The target was a PilZ domain-containing protein from an unclassified Bradyrhizobium, possibly just one domain of it.

Target sequence: MALLFGRKSRSVRRRVNQDAWMSLEGDFAARKCTVVDISENGAKLKIEDPQFIRPQFRLKFSRTDHGRRCKVAWRKGLLLGVEFL

Starting binder, a nanobody numbered sequentially along its chain: QVQLQESGGGLVQTGGSLRLSCKASGRTSEILKVAWSRQAPGKQREFVASIYVIIGPTYYSGSVKGRFTVSRDNAKETVYLQMNDLKPEDSAVYYCAALRFGSVADSVDGFNYWGRGTQVTVSS

Computed backbone of the complex, before any changes:
């Protein structure tokens, strides 16, 4: 079963414009980004200089939460495509 | 535009178990996170547990960690709270609340949608 709340696993990405944070390999400071859209399998993020983001990190919607591990799938302009692990 | 309804509360003896349900309806696709909180008479509301409903991570208060489990069934648009090894201190009205995408909240008090609550009473 791959249903999301409200999406019912119809594979439609939800455009959200959600502030989020990227936690890289034990770095002390998380780096802020914007989630442009999201599905159960991945997300599109907006961030300056996505070419310098390491291939794996945790995506968090609060600085105090654990977040979810993800990997970079593609990079284009200010956008970063990620898949949830 | 989201409605939440809790169920599953009741009376149970110390050491017992209950499972609470939080059924979401309406514009449920806008929900980022669901949290359980509780309030006993004369006390402030306190955080119990939460889950990010799309991506899955869970979080627990120290007082319930190891005894309570939050989970989801996305096909039923329902979040559960399994409560094991219940203690008299767990007696409270339990609420579920939802935070929507685009909102910021430092605590459950700032969540957008709230259920009416369900009473849990743990007897000695």
């Amino acid at each position: 079963m791959a249903l999301l709340f409200g999406r019912k696993s119809r594979s439609v990405r939800r455009r959200v414009n959600q502030d989020a944070w990227m936690s890289l390999e034990g770095d002390f400071a998380a780096r802020k980004c914007t989630v442009v859209d999201i599905s159960e399998n991945g997300a599109k993020l907006k961030i300056e200089d996505p070419q310098f983001i390491r291939p794996q990190f945790r995506l968090k919607f609060s600085r105090t939460d654990h977040g979810r591990r993800c990997k970079v799938a593609w990079r284009k302009g200010l956008l970063l495509g990620v898949e949830f692990l | 535009q989201v409605q939440l309804q809790e169920s599953g509360g009741g009376l149970v003896q110390t050491g017992g178990s209950l499972r609470l349900s939080c059924k979401a309806s309406g514009r449920t696709s806008e929900i980022l996170k669901v949290a359980w909180s509780r309030q006993a008479p004369g006390k402030q509301r306190e955080f119990v547990a939460s889950i990010y409903v799309i991506i899955g991570p869970t979080y627990y208060s120290g007082s319930v960690k190891g005894r309570f489990t939050v989970s989801r069934d996305n096909a039923k648009e329902t979040v559960y709270l399994q409560m094991n090894d219940l203690k008299p201190e767990d007696s409270a009205v339990y609420y579920c609340a939802a935070l929507r995408f685009g909102s910021v909240a430092d605590s459950v008090d700032g969540f957008n949608y709230w259920g009416r609550g369900t009473q849990v009473t743990v007897s000695s």

All structures and changes in binding described here were computed predictions, and none was measured at the bench.

## Round 1: p.Pro57Tyr

When p.Pro57Tyr was applied in CDR2, predicted binding weakened sharply. The binder's Pro57 had rested against the target's Gly67 and Arg68, but the tyrosine variant could not be placed on the target with confidence. A large aromatic ring may not have fitted where the compact proline sat. The starting design remained the running best.

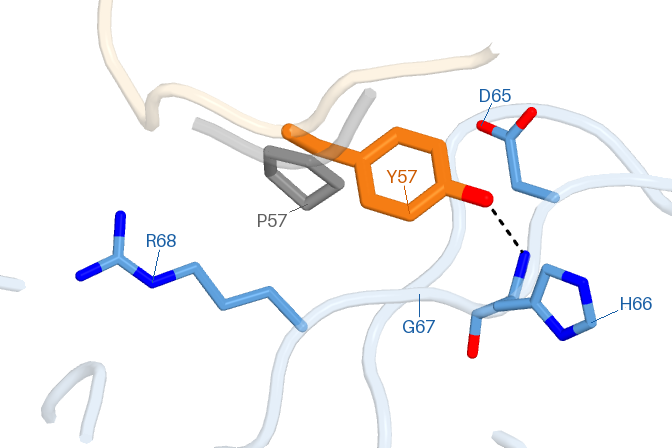
Close-up of p.Pro57Tyr, with the old side chain in gray, the new one in orange, and the target's Asp65, His66, Gly67 and Arg68 in blue. Dashes in these pictures mark polar contacts in a single prediction; the text counts only contacts that most of the models share.

## Round 2: p.Tyr52Trp

The CDR2 edit p.Tyr52Trp seemed to hurt predicted binding badly and was dropped. The binder's Tyr52 had lain against the target's Phe61 and Asp65 and hydrogen-bonded to the latter. With tryptophan, no reliable arrangement emerged. Tryptophan is aromatic too, but it is wider and lacks the hydroxyl, so it probably could not do both jobs.

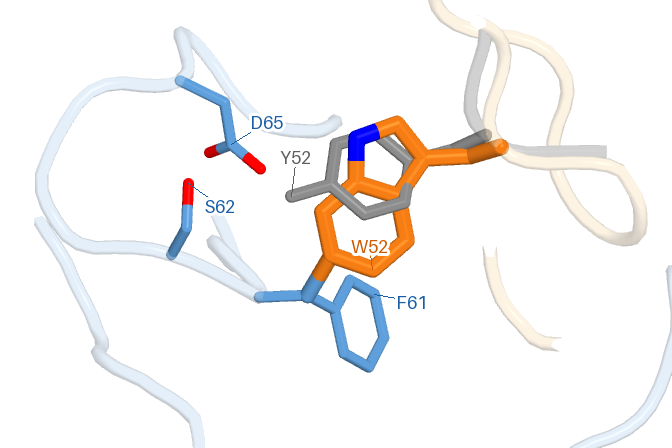
The p.Tyr52Trp edit beside the target's Phe61, Ser62 and Asp65.

## Round 3: p.Asp106Glu

When p.Asp106Glu was modeled in CDR3, the complex was stabilized, and the variant became the running best. The contacts did not explain why. Neither acid touched the target consistently, and the binder's Phe101 actually lost its contact with the target's Arg14. Glutamate carries the same charge one carbon farther out, which may have suited this arginine-rich target.

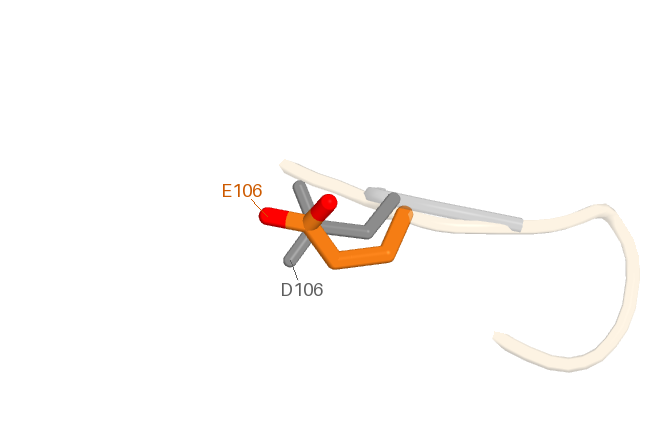
The p.Asp106Glu edit, with no target residue near enough to be drawn.

## Round 4: p.Pro57Asp

The predicted effect of p.Pro57Asp on binding, judged against the running best, was a large improvement. Like proline, the binder's new aspartate sat against the target's Arg68, but it also formed a salt bridge with it. That charge pairing was the likely source of the gain, apparently outweighing a lost contact between the binder's Ile55 and the target's Phe61. The edit was carried forward with Glu106.

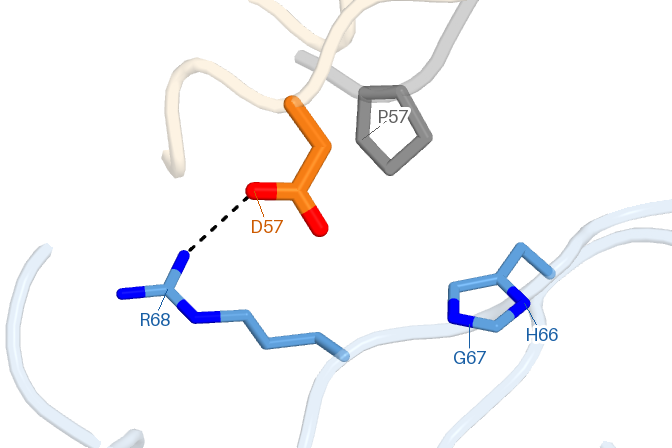
The p.Pro57Asp edit beside the target's His66, Gly67 and Arg68.

## Round 5: p.Glu106Gln

What p.Glu106Gln did to predicted binding was weaken it greatly. The binder's Glu106 had only grazed the target's Ser62, yet glutamine left the complex without a dependable placement. So faint a contact could hardly account for this. Glutamine has nearly the same shape without the charge, suggesting that attraction to the basic target mattered, perhaps to nearby Arg63. Glu106 stayed.

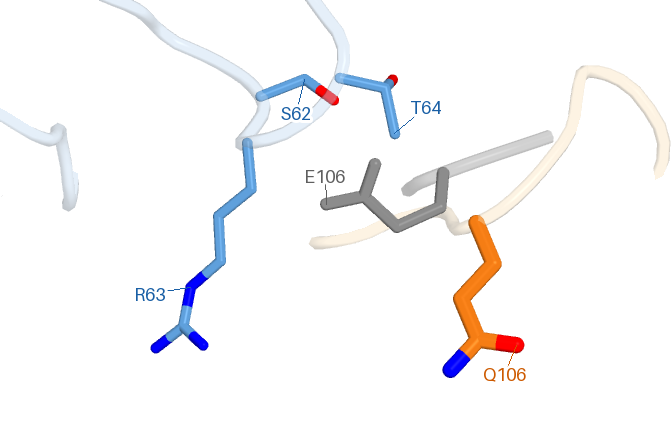
The p.Glu106Gln edit beside the target's Ser62, Arg63 and Thr64.

## Round 6: p.Asp57Ser

With p.Asp57Ser applied, the predicted hold on the target weakened greatly, so Asp57 was kept. Serine gave up the salt bridge and merely brushed the target's Gly67 and Arg68. The binder shifted: its Ile55 regained the target's Phe61, but its Tyr59 lost a hydrogen bond to the Gly67 backbone. Being small and polar was evidently not enough at 57, which supported charge as aspartate's advantage.

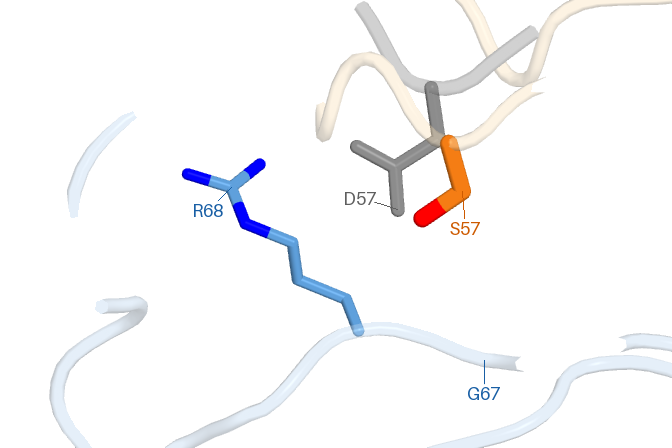
The p.Asp57Ser edit beside the target's Gly67 and Arg68.

## Round 7: p.Glu30Thr

The CDR1 edit p.Glu30Thr seemed not to matter for predicted binding and was not adopted. The binder's Glu30 had made only glancing contact with the target's Arg14, and threonine made nothing lasting. Unlike the acid at 106, this one appeared dispensable, so a negative charge was not equally useful everywhere.

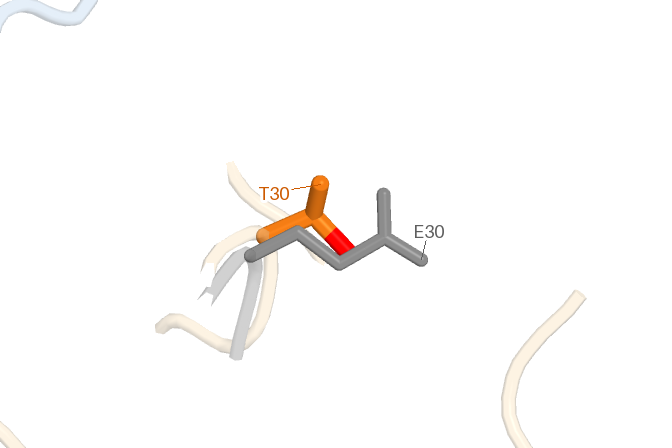
The p.Glu30Thr edit, with no target residue within drawing range.

## Round 8: p.Tyr52Arg

When p.Tyr52Arg was modeled, the complex was severely destabilized. Arginine might in principle have paired with the target's Asp65, but no credible binding arrangement was found. It lacks the aromatic ring that had met the target's Phe61, and it brought positive charge to an already basic partner. Together with the tryptophan result, this suggested a need for tyrosine's particular shape and hydroxyl. The binder kept Tyr52.

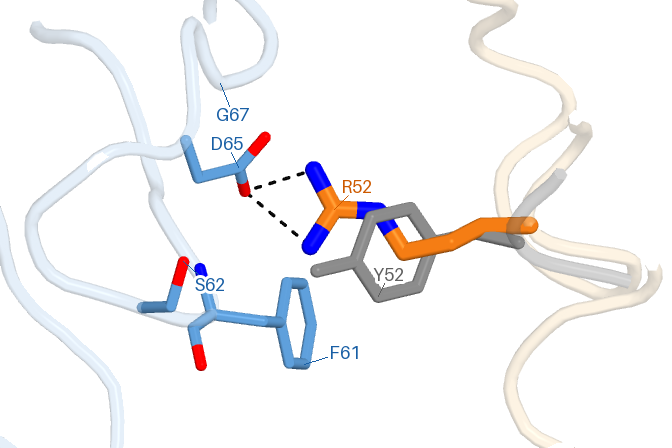
The p.Tyr52Arg edit beside the target's Phe61, Ser62, Asp65 and Gly67.

## Round 9: p.Tyr59Leu

Judged against the running best, p.Tyr59Leu in CDR2 brought a large reduction in predicted binding and was discarded. The binder's Tyr59 had lain along the target's Asp65 and His66 and hydrogen-bonded to the Gly67 backbone. Leucine, shorter and nonpolar, held none of these loop residues.

The binder also moved. Its backbone hydrogen bond to the target's Arg68 passed from Ile55 to Ile54, and Ile55 settled against Phe61 and Arg68, while Asp57 lost its packing with that arginine. Tyr59 therefore seemed to help keep CDR2 aligned.

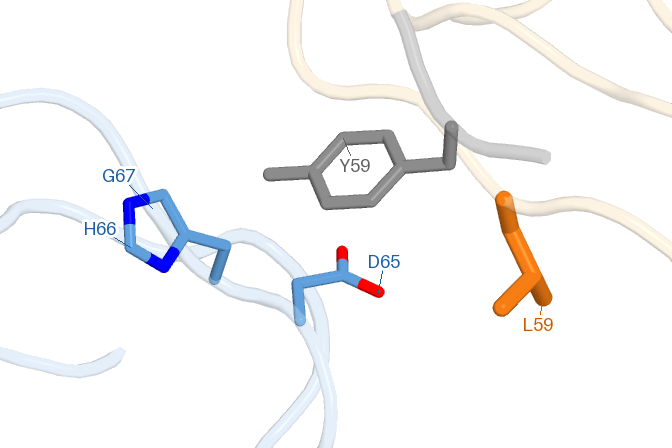
The p.Tyr59Leu edit beside the target's Asp65, His66 and Gly67.

## Round 10: p.Ile54Ala

What p.Ile54Ala did in CDR2 was greatly weaken predicted binding. The binder's Ile54 had nestled against the target's Arg14 and Ser39, whereas the alanine variant had no trustworthy position on the target. Trimming the side chain to a methyl group probably removed packing that the loop relied on. Ile54 was retained.

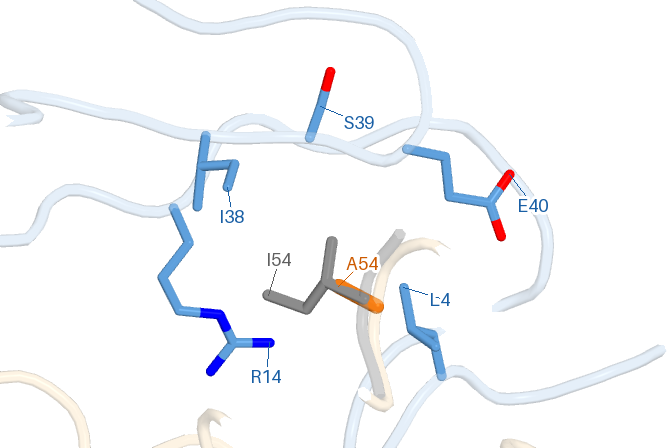
The p.Ile54Ala variant overlaid on the earlier design's pose, with the target's Leu4, Arg14, Ile38, Ser39 and Glu40.

## Round 11: p.Ile55Val

When p.Ile55Val was applied next door in CDR2, predicted binding fell steeply, and the edit was not kept. The binder's valine preserved isoleucine's contacts with the target's Ile38 and Phe84, as well as the backbone hydrogen bond to Arg68, so the contacts left the loss unexplained. With one carbon fewer, valine may have filled this hydrophobic patch less snugly.

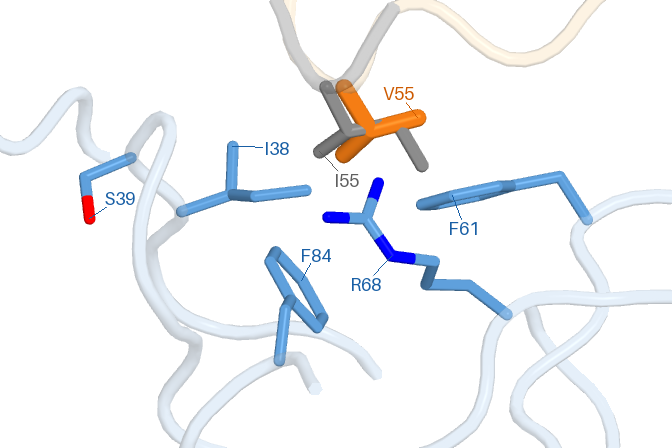
The p.Ile55Val edit among the target's Ile38, Ser39, Phe61, Arg68 and Phe84.

## Round 12: p.Ala105Phe

The CDR3 edit p.Ala105Phe seemed to hurt predicted binding. The binder's Ala105 had scarcely reached the target's Ser62, while phenylalanine lay against the target's Asp19 and Trp21. The added contact did not translate into a benefit, perhaps because a nonpolar ring beside Asp19 shielded its charge from water. Ala105 stayed.

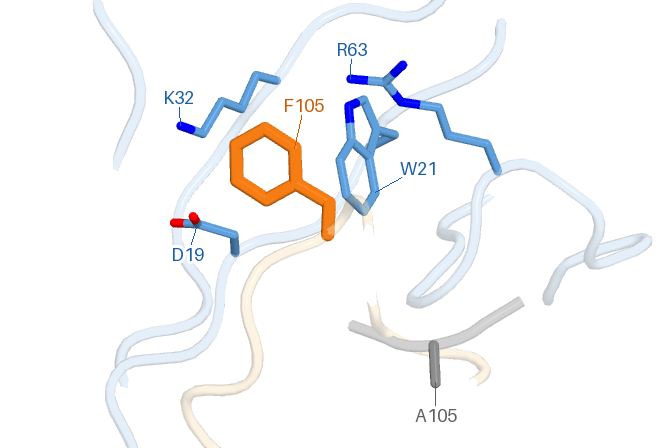
The p.Ala105Phe edit, with the old binder overlaid on the new pose, near the target's Asp19, Trp21, Lys32 and Arg63.

## Round 13: p.Ile54Tyr

When p.Ile54Tyr was modeled, the complex was strongly destabilized, and the running best stood. The binder's tyrosine kept the target's Ser39, traded Arg14 for Phe5 and Ile38, and made a backbone hydrogen bond to Arg68. However, the whole binder shifted. Its Tyr52 let go of the target's Asp65, its Ser29 lost a backbone hydrogen bond to the target's Arg14, and its Asp57 came close to the like-charged Asp65. Making room for the ring seemed to cost more elsewhere than it gained locally.

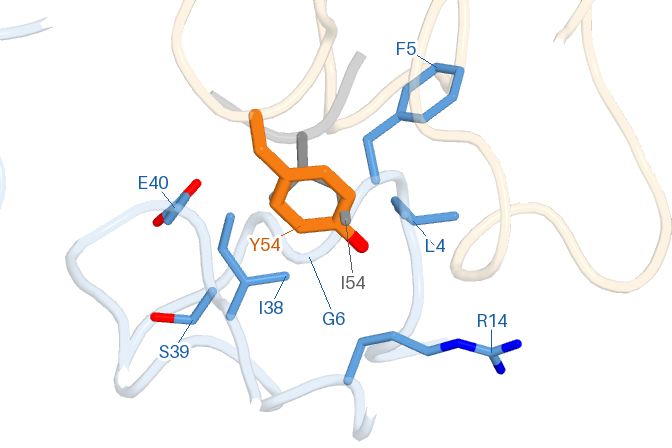
The p.Ile54Tyr edit among the target's Leu4, Phe5, Gly6, Arg14, Ile38, Ser39 and Glu40.

## Round 14: p.Ile54Trp

Against the running best, the predicted effect of p.Ile54Trp on binding was a large reduction. The binder's tryptophan touched the target's Leu4 and Arg14 but lost Ser39, and the binder was again displaced. Since alanine and both aromatics had fared poorly, the site appeared to suit a medium-sized aliphatic side chain. Ile54 remained.

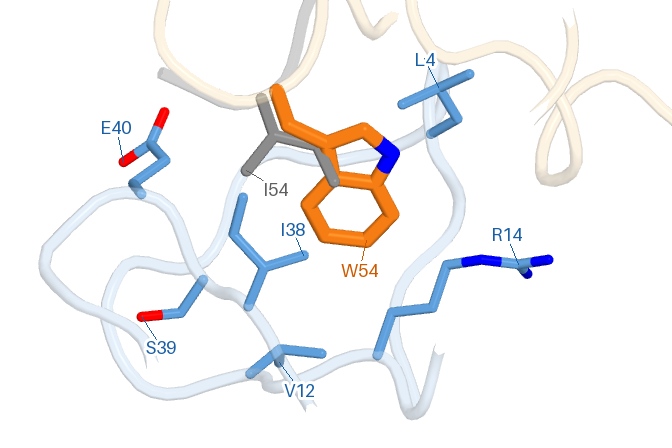
The p.Ile54Trp edit among the target's Leu4, Val12, Arg14, Ile38, Ser39 and Glu40.

## Round 15: p.Tyr59Phe

What p.Tyr59Phe did to predicted binding was weaken it sharply, so it was set aside. Only a hydroxyl was removed, yet the binder lost both the hydrogen bond to the target's Gly67 backbone and the packing against Asp65 and His66. The hydroxyl had probably tethered the ring to this loop, which would also fit leucine's result.

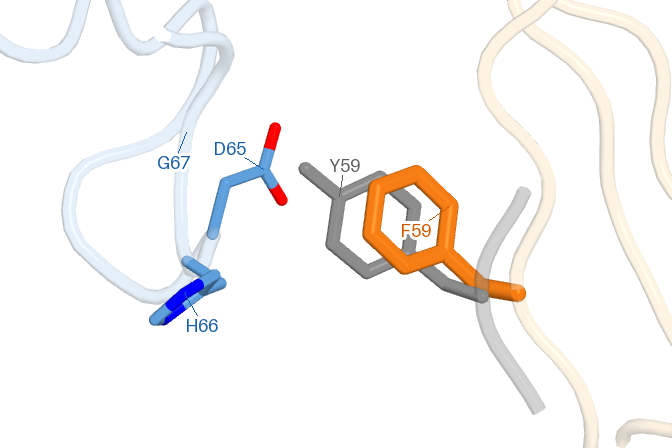
The p.Tyr59Phe edit beside the target's Asp65, His66 and Gly67.

## Round 16: p.Tyr59Asn

With p.Tyr59Asn applied, predicted binding weakened, though less than with leucine or phenylalanine. Asparagine only skimmed the target's Asp65 and was presumably too short to reach Gly67. As the binder shifted, its Glu30 formed a salt bridge with the target's Arg14 and its Ile54 a backbone hydrogen bond to Arg68, but its Ser29 and Tyr52 lost their hydrogen bonds to Arg14 and Asp65. Position 59 seemed to need both reach and a polar tip, and Tyr59 was kept.

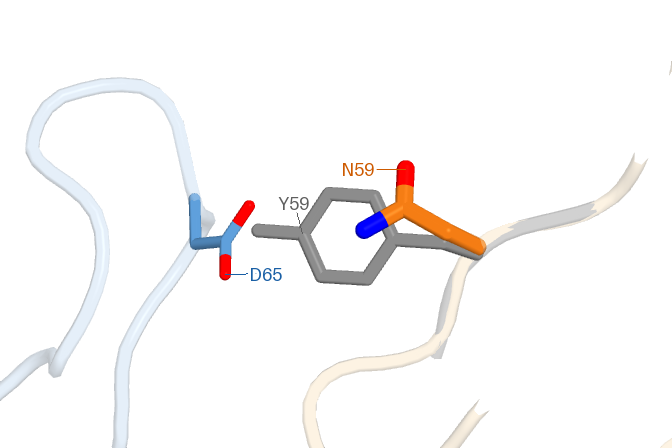
The p.Tyr59Asn edit, with the old binder overlaid on the new pose, near the target's Asp65.

## Round 17: p.Gly102Asn

The CDR3 edit p.Gly102Asn seemed to make no real difference to predicted binding and was not carried forward. The backbone hydrogen bond to the target's Gln18 survived, although the binder moved and its Phe101 lost touch with the target's Ile38. A bond made through the main chain needs no particular side chain, which probably explained the tolerance.

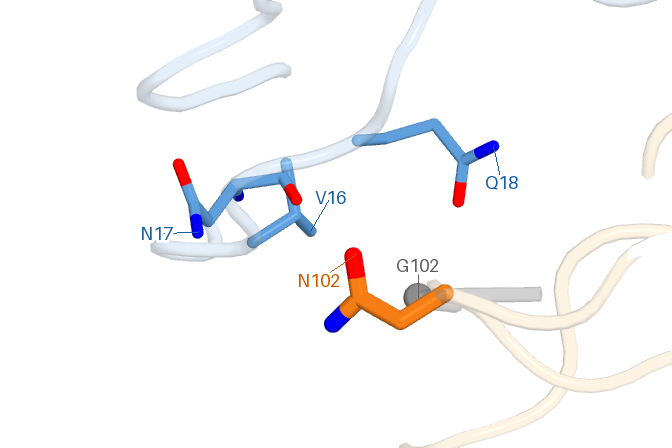
The p.Gly102Asn edit beside the target's Val16, Asn17 and Gln18.

## Round 18: p.Leu32Phe

When p.Leu32Phe was modeled in CDR1, the complex was stabilized, giving a new running best. The binder's Leu32 had touched the target's Phe61, and phenylalanine kept that contact while reaching Gln18 as well. Elsewhere, the binder's Glu106 settled against the target's Ser62 and Arg63 and hydrogen-bonded to the Thr64 backbone, while its Ile55 lost the backbone hydrogen bond to Arg68. The gain may have come from the broader ring, the better-seated CDR3, or both.

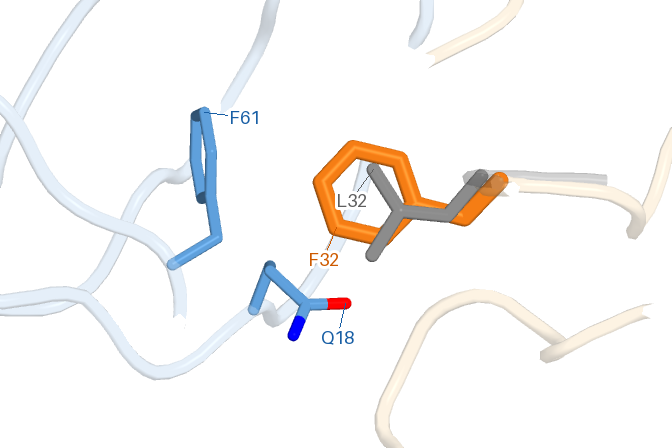
The p.Leu32Phe edit beside the target's Gln18 and Phe61.

## The resulting design

The best design overall combined p.Asp106Glu, p.Pro57Asp and p.Leu32Phe. It was predicted to bind far better than the starting nanobody, with a confidently modeled interface.

Final sequence: QVQLQESGGGLVQTGGSLRLSCKASGRTSEIFKVAWSRQAPGKQREFVASIYVIIGDTYYSGSVKGRFTVSRDNAKETVYLQMNDLKPEDSAVYYCAALRFGSVAESVDGFNYWGRGTQVTVSS

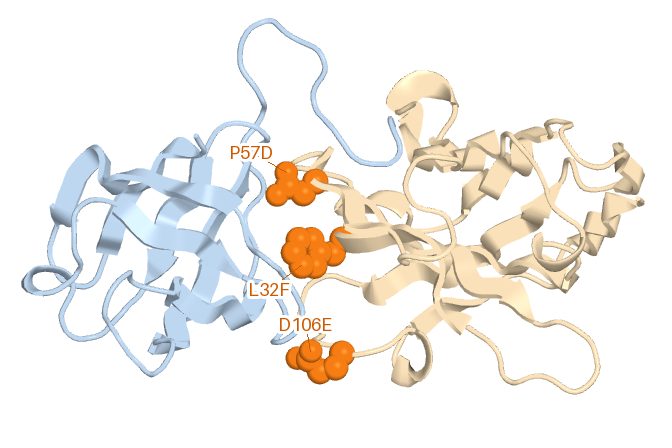
The whole final complex, with the target in pale blue, the binder in pale orange, and the side chains that differ from the start as orange spheres.

## What the target wanted from a binder

The predictions favored a closely fitted CDR2 along the target's Phe61 to Arg68 stretch. The binder needed tyrosine at 52, to meet Phe61 and hydrogen-bond to Asp65, and at 59, to reach the Gly67 backbone. Isoleucine was preferred at 54, finally beside the target's Leu4 and Ser39, and at 55, against Ile38 and Phe84.

They also favored well-placed acids on the binder: aspartate at 57, paired with the target's Arg68, and glutamate at 106, which ended up hydrogen-bonded to the Arg63 backbone and to Thr64. An aromatic ring at binder position 32 suited the target's Gln18 and Phe61, while binder positions 30 and 102 tolerated the edits tried.

The changes to avoid, by these predictions, were neutralizing the binder's acids at 57 and 106, replacing Tyr52 or Tyr59, shrinking either isoleucine, and adding aromatic bulk at 54, 57 or 105. New contacts tended not to help when they came at the expense of the existing hydrogen bonds to the target's Asp65 and Gly67.